Side-chain replacements in an antibody Fv against the COP9 signalosome subunit 9 PCI domain

The target, the PCI domain of COP9 signalosome complex subunit 9 from Eremothecium gossypii: EVLHAVLDPKAVHFKQFWLSSVDRDESELLEVLCFGNYGDLNAIQSCEEWKDAIESKLRTLTLLGLCEVPSELEYDQAMASCCIPDDVILEQRMVELQAQVHFQLDSVGRRIKVLR

The starting Fv: VH: DVQLQESGPSLVKPSQTLSLTCSVTGDSDSLAFLSWIRKFPGNRLEYMGYVFRSGRTFYNPSLKSRISITRDTSKNQYYLDLNSVTTEDTATYYCANYNASYWGQGTLVTVSA VL: DIVLTQSPATLSVTPGNSVSLSCRASQSVNAFVHWYQQKSHESPRLLIKYASTLVSGIPSRFRGRGRGTRFRLSINSVETEDFGMYFCQQGYNSPKTFGGGTKLEIK

This is the structural model for those sequences.
């Protein structure tokens, strides 16, 4: 079920769910998860009761998107781009992404080195 | 990759409906929501609205009930209708994909008597 | 609606020099600002997403920074192909809005 995938902190691949979805509300939610911005949540009214979980997933997917290419990300910029409130949460989200992204965390220097 | 192409008339008279088509080709990402954006003389851009794969739409309130964005899944085409146009609707009209990373070439529509 | 104010409206520069373009939001948009380039007779091209993330294929001389209400796009060592219009856009709140643009032109 899509809700189980939204709640699973390791689940980041929603495009196949989106392509196969037949329920209108589920399809629109998946479309925002795959392609949308935070502001697009206001276009899908049926998801109010899961708002916190959906916002959390969108923040993780945005962070994954920042890691598409090798780079070095400052914690403050990654946190701002993803609406992540503190270093501990940022680092937890990066650990949850370790199956998809190769990276090094510098907790003292507050940088993420995206490798491949 | 996604490719987008706008088509429609280049001249529309005031009070008529401006109707444009966006033809979309590409991978499965081309099925995602599609946006219409216009650029006025003087380089001002306005985000007009978008339509989900489901057909649900979101419109800029500045366009109120004048705007309609629809899609035809069998043709992979998206349509913009803007009713009751005035000369202030003269602009270059673009369709763009969900994150506006791909834009059509744009089509200039002049509203003139 | 969130108003994005870009400055300067026009920026004249000699190739090889560096520039910084400003975009100010009327209220916080966190980091949900994107930057576009539009050259004469071309469609807009996405350069920077989420304030600071360089889009694949865009030269590294482009750099974005900002958070909240103040955003900047920097171009180190401007090249002749960089002249044109630059727009910021926010996707944090509906409706999505664009700044008024900065024209980058040869001095």
């Amino acid at each position: 079920e899509v809700l189980h995938a939204v709640l699973d902190p390791k689940a980041v691949h929603f495009k196949q769910f989106w392509l196969s979805s037949v329920d209108r509300d589920e399809s629109e939610l998946l479309e925002v998860l795959c392609f949308g911005n935070y502001g697009d949540l206001n276009a899908i009214q049926s998801c109010e009761e899961w708002k916190d979980a959906i916002e959390s997933k969108l923040r993780t997917l945005t962070l994954l998107g920042l890691c598409e290419v090798p780079s070095e990300l400052e914690y403050d910029q990654a946190m701002a781009s993803c609406c992540i409130p503190d270093d501990v949460i940022l680092e937890q989200r990066m650990v949850e992404l370790q199956a998809q992204v190769h990276f090094q965390l510098d907790s003292v220097g507050r940088r993420i080195k995206v490798l491949r | 990759d996604v490719q987008l192409q706008e088509s429609g008339p280049s001249l529309v008279k005031p009070s008529q409906t401006l109707s444009l088509t966006c033809s979309v080709t590409g991978d499965s990402d081309s099925l995602a929501f599609l946006s219409w954006i216009r650029k006025f003389p003087g380089n001002r851009l306005e985000y007009m609205g978008y339509v989900f794969r489901s057909g649900r739409t979101f419109y800029n309130p500045s366009l109120k009930s004048r705007i309609s964005i629809t899609r035809d899944t069998s043709k992979n085409q998206y349509y913009l209708d803007l009713n009751s146009v005035t000369t202030e609707d003269t602009a270059t009209y673009y369709c763009a994909n969900y994150n506006a990373s791909y834009w059509g070439q744009g089509t200039l529509v002049t509203v003139s008597a | 609606d969130i108003v994005l104010t870009q400055s300067p409206a026009t920026l004249s520069v000699t190739p090889g020099n560096s520039v910084s373009l400003s975009c100010r939001a009327s209220q916080s948009v966190n980091a949900f600002v994107h930057w576009y380039q539009q050259k004469s007779h071309e469609s807009p091209r996405l350069l920077i997403k989420y304030a600071s993330t360089l889009v694949s294929g865009i030269p590294s001389r482009f750099r974005g920074r900002g958070r909240g209400t103040r955003f900047r796009l920097s171009i180190n060592s401007v090249e002749t192909e960089d002249f044109g219009m630059y727009f910021c856009q926010q996707g944090y709140n509906s409706p999505k809005t664009f700044g008024g643009g900065t024209k980058l032109e040869i001095k």

The site was mostly helical. The heavy chain (HC) faced target Lys15, Trp18, the acidic pair Glu28 and Glu31, and the loop from Gly36 to Asp40. The light chain (LC) shared that loop and reached toward Leu66, Glu68, Glu74, Ala80 and Ser81. Binder residues carry HC or LC, numbered sequentially along each chain; all others belong to the target. Every structure and every verdict on binding here came from prediction, not experiment. Each step was compared with the incumbent, the best design up to then.

Step 1 changed HC aspartate 29 to valine and HC alanine 32 to lysine. The aspartate had formed a salt bridge with Lys15, and the alanine had rested against Trp18 and Phe35. The modelled interaction got weaker, with no reliable placement of the Fv. Removing a charge pair and pushing a long cation into an aromatic patch could each have contributed.

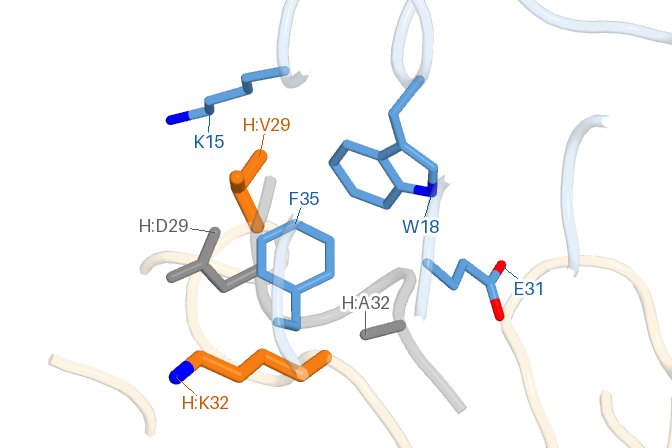
HC aspartate 29 to valine and HC alanine 32 to lysine near Lys15, Trp18 and Phe35, with old side chains gray, new ones orange and target residues blue. Throughout, dashed lines are the polar contacts of just the one model drawn; the text follows the consensus of the predictions, so the two can differ.

Step 2 tried HC alanine 32 to tyrosine, again beside Trp18 and Phe35, with HC phenylalanine 52 to asparagine. The phenylalanine had covered Glu28, Glu31, Val32 and Ile44. This pair scored below the incumbent and gave no dependable structure. Tyrosine may have crowded a small space, while asparagine offered less nonpolar surface than the ring.

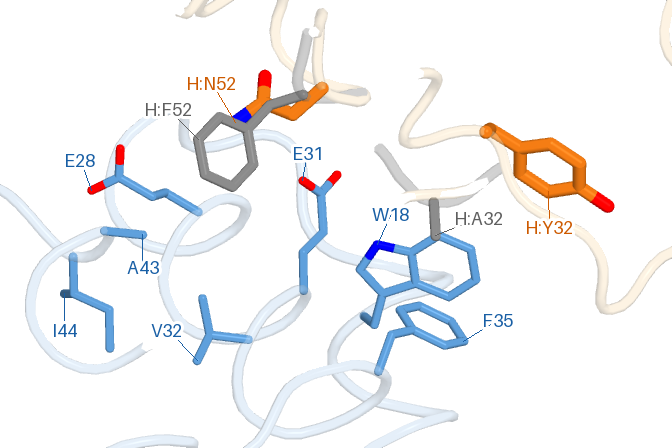
HC alanine 32 to tyrosine and HC phenylalanine 52 to asparagine, with Trp18, Glu31, Val32 and Phe35.

Step 3 combined HC phenylalanine 33 to leucine with LC alanine 31 to glycine. The phenylalanine had touched Glu31, Phe35 and Gly36, with a backbone hydrogen bond to Glu31; the alanine had met Ala80 and Ser81. Predicted affinity increased, and both replacements were kept. Leucine preserved all but the Gly36 contact, and glycine made a backbone-to-backbone hydrogen bond with Ala80. Dropping the methyl may have let the main chains approach, though neither replacement was tested alone.

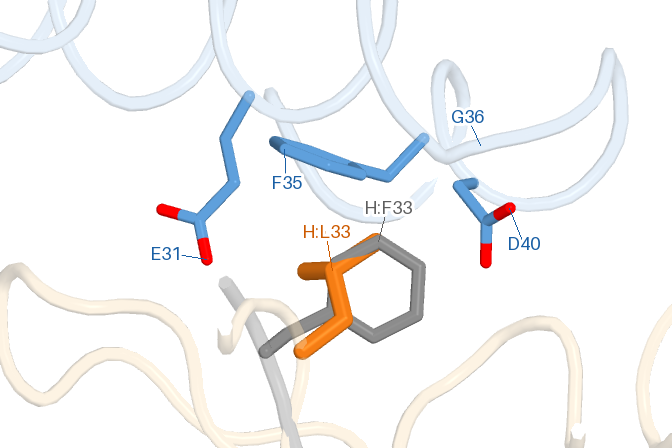
HC phenylalanine 33 to leucine beside Glu31, Phe35 and Gly36.

Step 4 was LC tyrosine 50 to asparagine. The tyrosine had lain against Thr62 and Leu66, its backbone hydrogen-bonded to Ser81. The replacement was computed to be unfavorable. Asparagine retained only Leu66, and the bond from LC Gly31 to Ala80 disappeared too, suggesting that the large ring helped seat the neighboring loop.

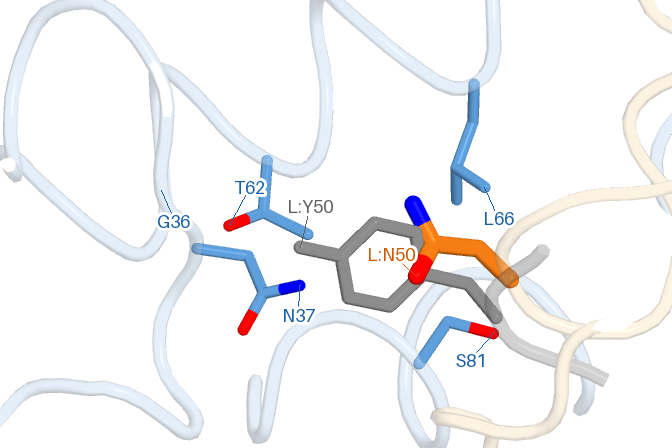
LC tyrosine 50 to asparagine near Thr62, Leu66 and Ser81.

Step 5 took LC tyrosine 50 to threonine at that same patch, along with HC arginine 56 to glycine. The arginine had paired with Glu28 while sitting near the like charge of Arg24. Predicted affinity decreased. Both new residues only grazed the target, and LC Arg65 lost its salt bridge to Glu74. Any relief from repulsion apparently failed to repay the lost contacts.

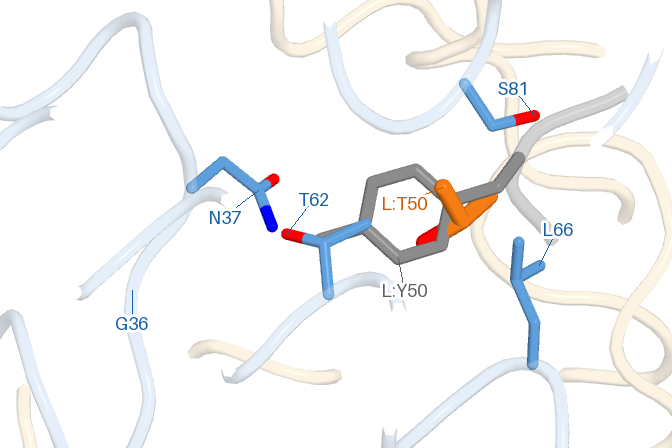
LC tyrosine 50 to threonine, with Thr62, Leu66 and Ser81.

In step 6, HC tyrosine 50 to histidine came with HC valine 51 to isoleucine. The tyrosine had hydrogen-bonded to Asp40, and the valine had just brushed Glu31. The design scored below the incumbent. Neither new residue held a stable target contact, and nearby contacts with Phe35 and Ile44 vanished. Histidine was perhaps too short to reach Asp40, or the pair shifted the surrounding loops.

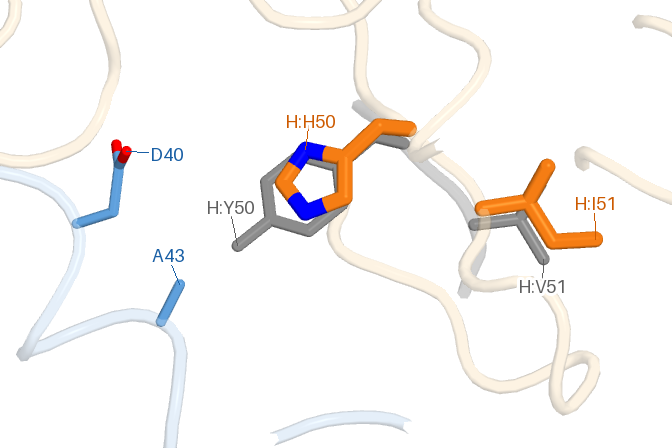
HC tyrosine 50 to histidine and HC valine 51 to isoleucine near Asp40 and Ala43.

Step 7 paired HC phenylalanine 52 to tryptophan, over Glu28, Glu31, Val32 and Ile44, with HC serine 54 to isoleucine. The serine had touched Arg24 and hydrogen-bonded to Glu28. The modelled interaction got much weaker, and the binding geometry became uncertain. Added bulk was one possible cause; another was that isoleucine had no hydroxyl to offer the carboxylate.

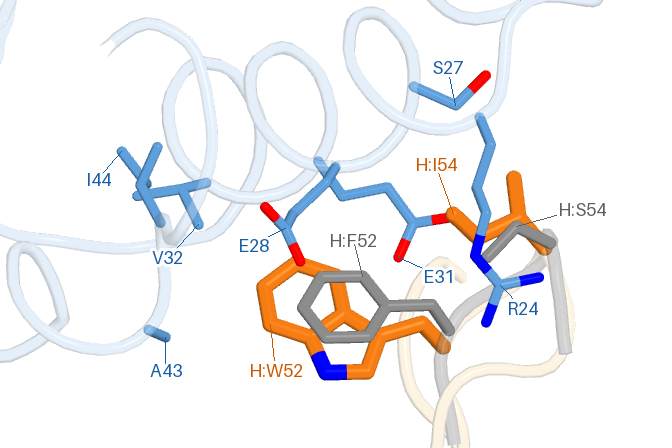
HC phenylalanine 52 to tryptophan and HC serine 54 to isoleucine, with Arg24, Glu28, Glu31 and Val32.

Step 8 changed LC phenylalanine 32 to isoleucine, where the ring had contacted Asn37, Tyr38 and Cys83. The modelled interaction got stronger, and this became the incumbent. Isoleucine kept Asn37 and Tyr38, and LC Tyr92 gained Gly39, but the Cys83 contact and the bond from HC Tyr50 to Asp40 were lost. A compact hydrophobe may have fitted the target loop more comfortably, although the contacts alone did not explain the gain.

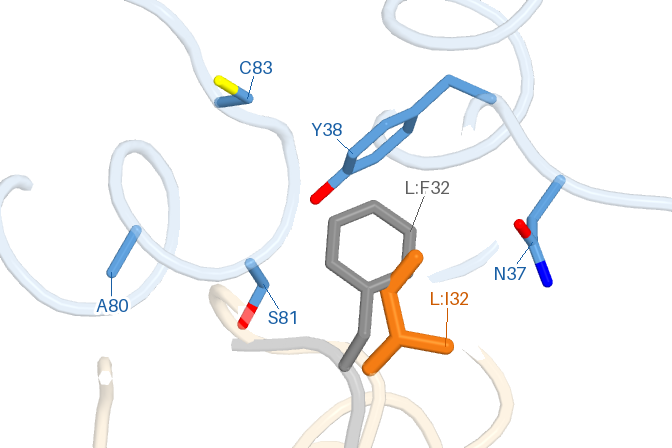
LC phenylalanine 32 to isoleucine beside Asn37, Tyr38 and Cys83.

Step 9 introduced LC serine 52 to asparagine and LC tyrosine 92 to lysine. The serine had touched Gln77, and the tyrosine Tyr38 and Gly39. Together they were computed to be unfavorable. Asparagine still met Gln77, but lysine only skimmed Gly39, and LC Ile32 and LC Gly91 both let go of Asn37. A looser hold on that loop may have been the cost.

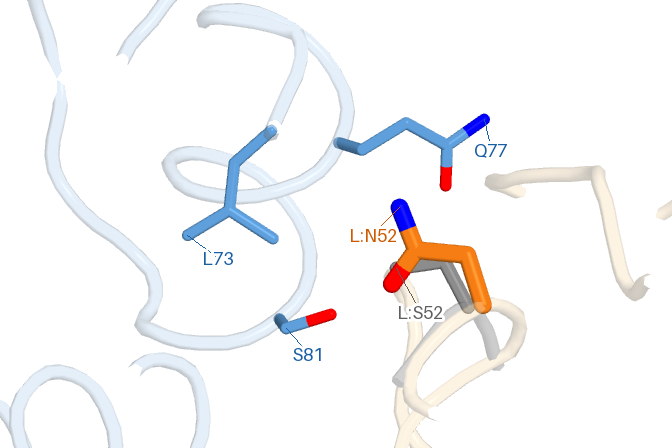
LC serine 52 to asparagine near Gln77 and Ser81.

Step 10 made HC serine 54 to threonine and HC tyrosine 98 to phenylalanine. The serine had sat against Arg24 and hydrogen-bonded to Glu28; the tyrosine had covered Gly36 and Asp40, hydrogen-bonding to the latter. The result scored above the incumbent and replaced it. Threonine kept the Glu28 bond and added a backbone bond to Arg24, while phenylalanine kept the ring contacts without the hydrogen bond. Threonine's branching may have steadied the loop, but the credit belonged to the pair.

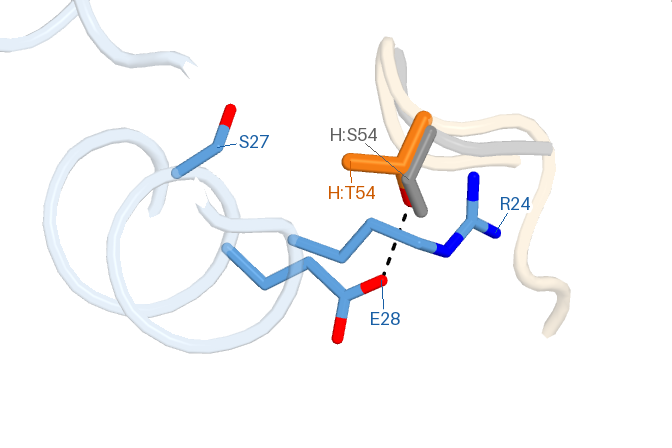
HC serine 54 to threonine, with Arg24, Ser27 and Glu28.

Step 11 combined HC tyrosine 50 to alanine with LC serine 52 to arginine. By then the tyrosine only brushed Ala43, and the serine still touched Gln77. Predicted affinity decreased sharply. Arginine made a salt bridge to Glu74 and a hydrogen bond to Gln77, yet LC Gly31 lost Ala80 and LC Ile32 lost Asn37 and Tyr38. Alanine made no lasting contact. Either the arginine drew the light chain out of position or removing the tyrosine undermined the Fv's shape, possibly both.

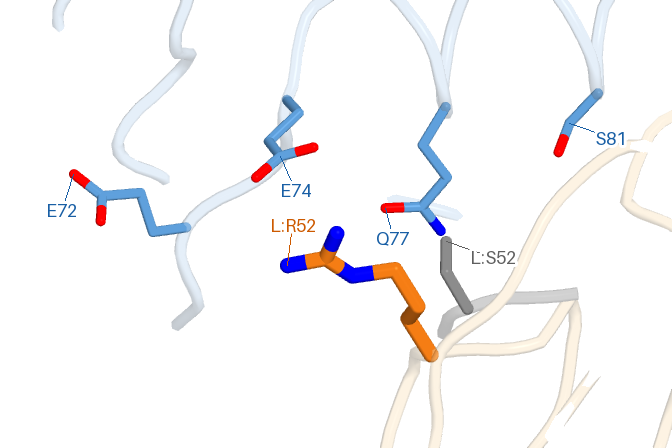
LC serine 52 to arginine near Glu74 and Gln77.

Step 12 tried LC glycine 31 to leucine and LC glycine 91 to histidine. The first glycine had bonded to the Ala80 backbone, and the second had lain just within reach of Asn37 and Asp40. The modelled interaction got weaker. Leucine touched Gln77, Ala80 and Ser81, and histidine made a backbone bond to Asn37, but the Ala80 bond went, as did the bond from LC Tyr50 to Ser81. The added side chains probably held the main chains apart.

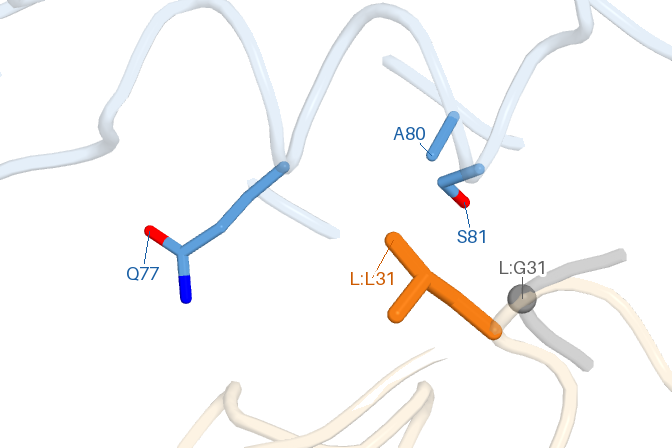
LC glycine 31 to leucine against Gln77, Ala80 and Ser81.

Step 13 changed HC phenylalanine 52 to leucine and HC arginine 53 to tyrosine. The phenylalanine had covered Glu28, Glu31 and Val32; the arginine had lain along Trp18 and Leu19, its backbone bonded to Glu31. The pair scored far below the incumbent, without a trustworthy model of the complex. Altering adjacent, well-engaged residues plausibly dislodged the whole loop.

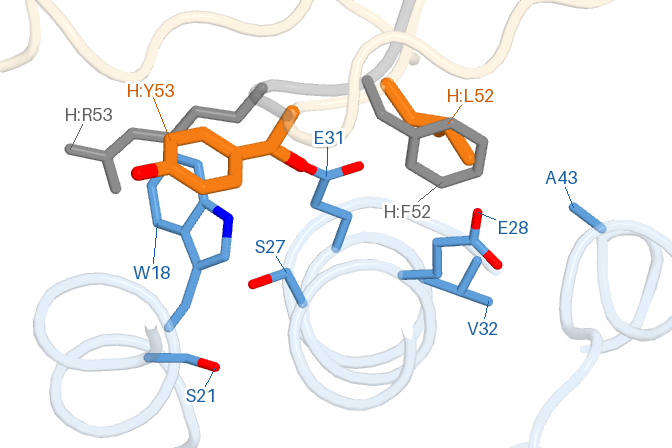
HC phenylalanine 52 to leucine and HC arginine 53 to tyrosine, with Trp18, Glu28, Glu31 and Val32.

Step 14 was HC arginine 56 to lysine. The arginine had formed a salt bridge with Glu28 and a hydrogen bond to the Ala43 backbone. Predicted affinity decreased. Lysine still touched Glu28 but made neither polar interaction. Positive charge alone seemed insufficient, probably because the broad guanidinium could span both partners and a single amine could not.

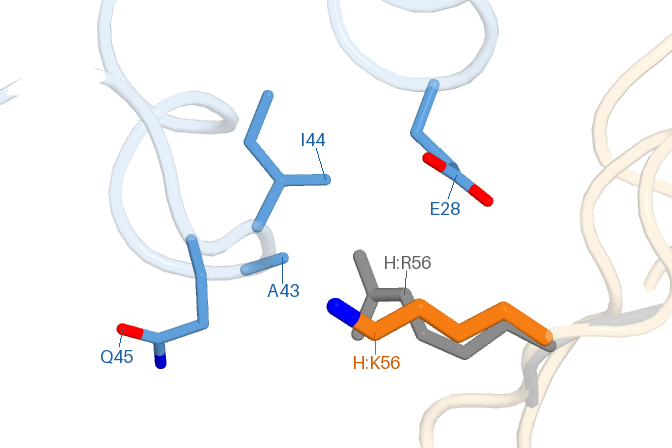
HC arginine 56 to lysine near Glu28 and Ala43.

Step 15 paired HC asparagine 99 to arginine with LC tyrosine 92 to lysine. The asparagine had had no consistent partner, while the tyrosine had touched Tyr38 and Gly39. The combination was computed to be favorable and was carried forward. Arginine lay against Phe35 and hydrogen-bonded to the backbones of Cys34 and Phe35, at a helix end where carbonyls welcome a cationic donor. Lysine hardly engaged the target, though LC Asn30 gained a bond to Tyr38. Since the same lysine had appeared in step 9, arginine was the likelier contributor, but it was never isolated.

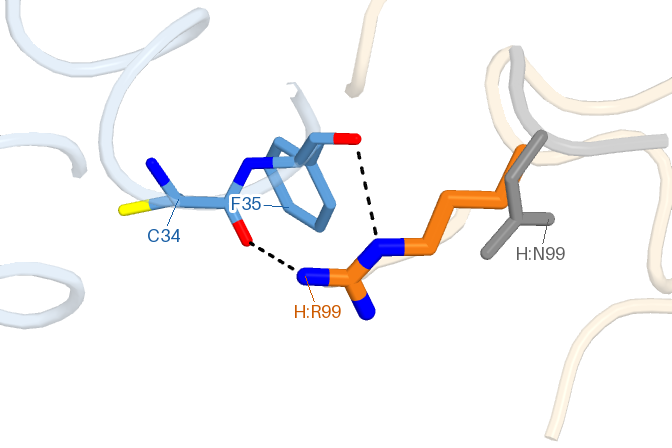
HC asparagine 99 to arginine beside Cys34 and Phe35.

Step 16 made HC leucine 33 to valine and LC glycine 31 to threonine. The leucine had touched Glu31 and bonded to it through the backbone; the glycine had made backbone bonds to Ala80 and Ser81. The modelled interaction got far weaker, leaving the Fv's position unresolved. Both new side chains branched close to the main chain and may have obstructed those bonds.

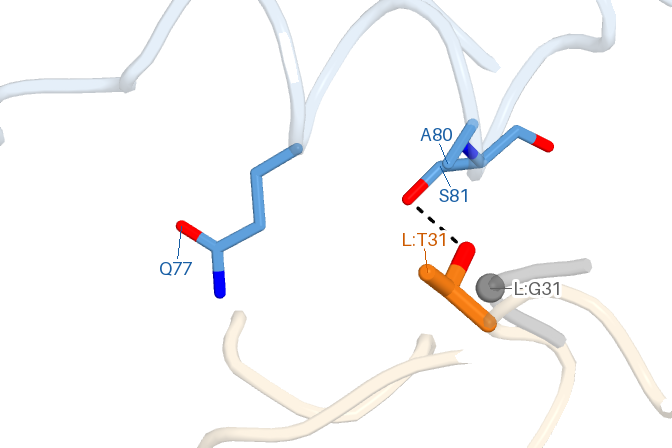
LC glycine 31 to threonine, with Gln77, Ala80 and Ser81.

Step 17 combined HC leucine 33 to glycine, beside Glu31, with HC arginine 53 to tyrosine. In this incumbent, the arginine had rested on Trp18 and hydrogen-bonded to its backbone and to Ser21 and Ser27. Predicted affinity decreased greatly. Both positions kept their backbone bonds to Glu31, and tyrosine still met Trp18, but the arginine's side-chain bonds and the leucine's packing were gone. One hydroxyl was probably a poor substitute for a guanidinium, although glycine could have shared the blame.

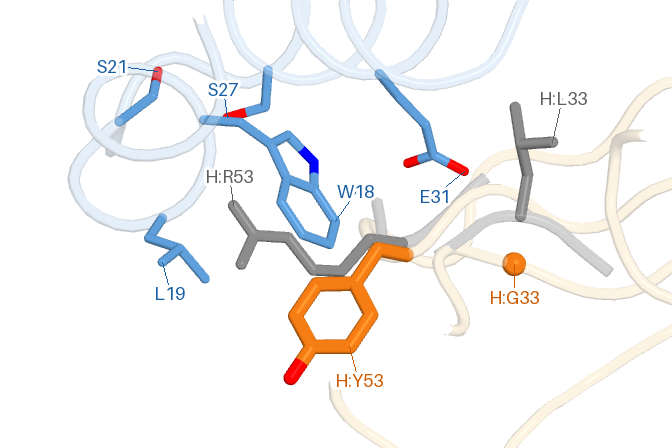
HC leucine 33 to glycine and HC arginine 53 to tyrosine near Trp18, Ser21, Ser27 and Glu31.

Step 18 changed HC tyrosine 50 to isoleucine, at a position with only a glancing contact to Ala43. It scored far below the incumbent. Isoleucine made no persistent target contact, so the contacts did not explain the size of the drop. With histidine and alanine also in losing designs, the tyrosine may have been supporting the Fv's own loops.

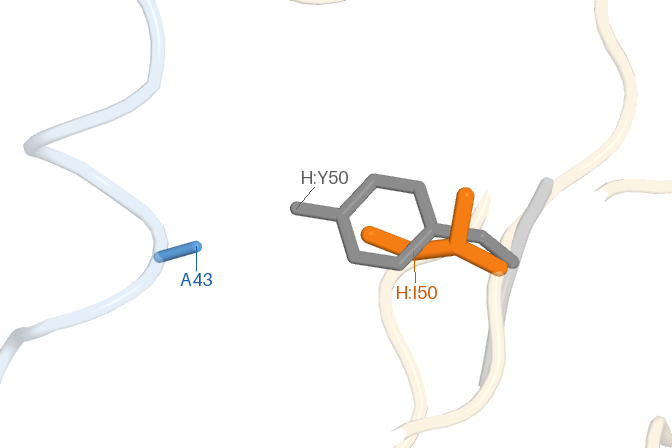
HC tyrosine 50 to isoleucine near Ala43.

The best design overall came from step 15 and scored far above the start, with a confidently predicted interface. It carried HC Leu33, Thr54, Phe98 and Arg99, together with LC Gly31, Ile32 and Lys92.

Its sequence: VH: DVQLQESGPSLVKPSQTLSLTCSVTGDSDSLALLSWIRKFPGNRLEYMGYVFRTGRTFYNPSLKSRISITRDTSKNQYYLDLNSVTTEDTATYYCANFRASYWGQGTLVTVSA VL: DIVLTQSPATLSVTPGNSVSLSCRASQSVNGIVHWYQQKSHESPRLLIKYASTLVSGIPSRFRGRGRGTRFRLSINSVETEDFGMYFCQQGKNSPKTFGGGTKLEIK

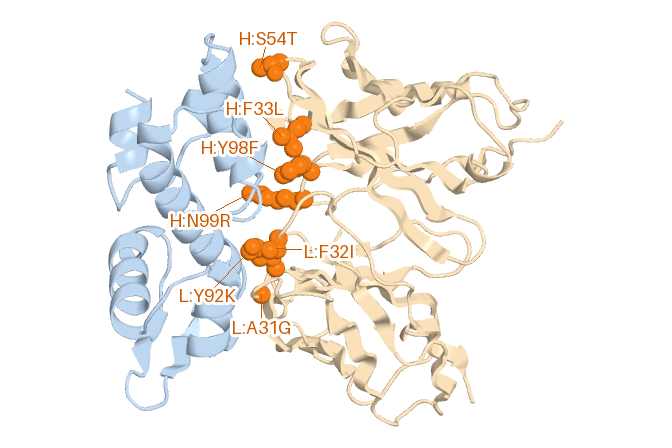
The final complex, with the target pale blue, the binder pale orange and side chains that differ from the start as orange spheres.

The predictions favored arginines that could reach several partners: HC Arg53 at Trp18, Ser21 and Ser27, HC Arg56 between Glu28 and Ala43, and HC Arg99 at Cys34 and Phe35. Around them, the preferred design had acidic HC Asp29 opposite Lys15, small HC Ala32 against Trp18 and Phe35, HC Leu33 at Glu31, aromatic HC Phe52 over Val32, a hydroxyl on HC Thr54 for Glu28, and the ring of HC Phe98 over Gly36. Most of these preferences rested on paired replacements, so their individual weights remained uncertain.

On the light chain, the predictions favored LC Gly31 for close backbone approach to Ala80 and Ser81, compact LC Ile32 at Tyr38, and the ring of LC Tyr50 over Thr62 and Leu66. Salt bridges from LC Lys49, Arg65 and Lys96 to Glu68, Glu74 and Asp40 completed the interface, though none of those positions was varied. The models argued against adding bulk at HC 32 or LC 31, swapping HC Phe52 or Arg53, using lysine at HC 56, and replacing either chain's Tyr50, even the one that scarcely met the target.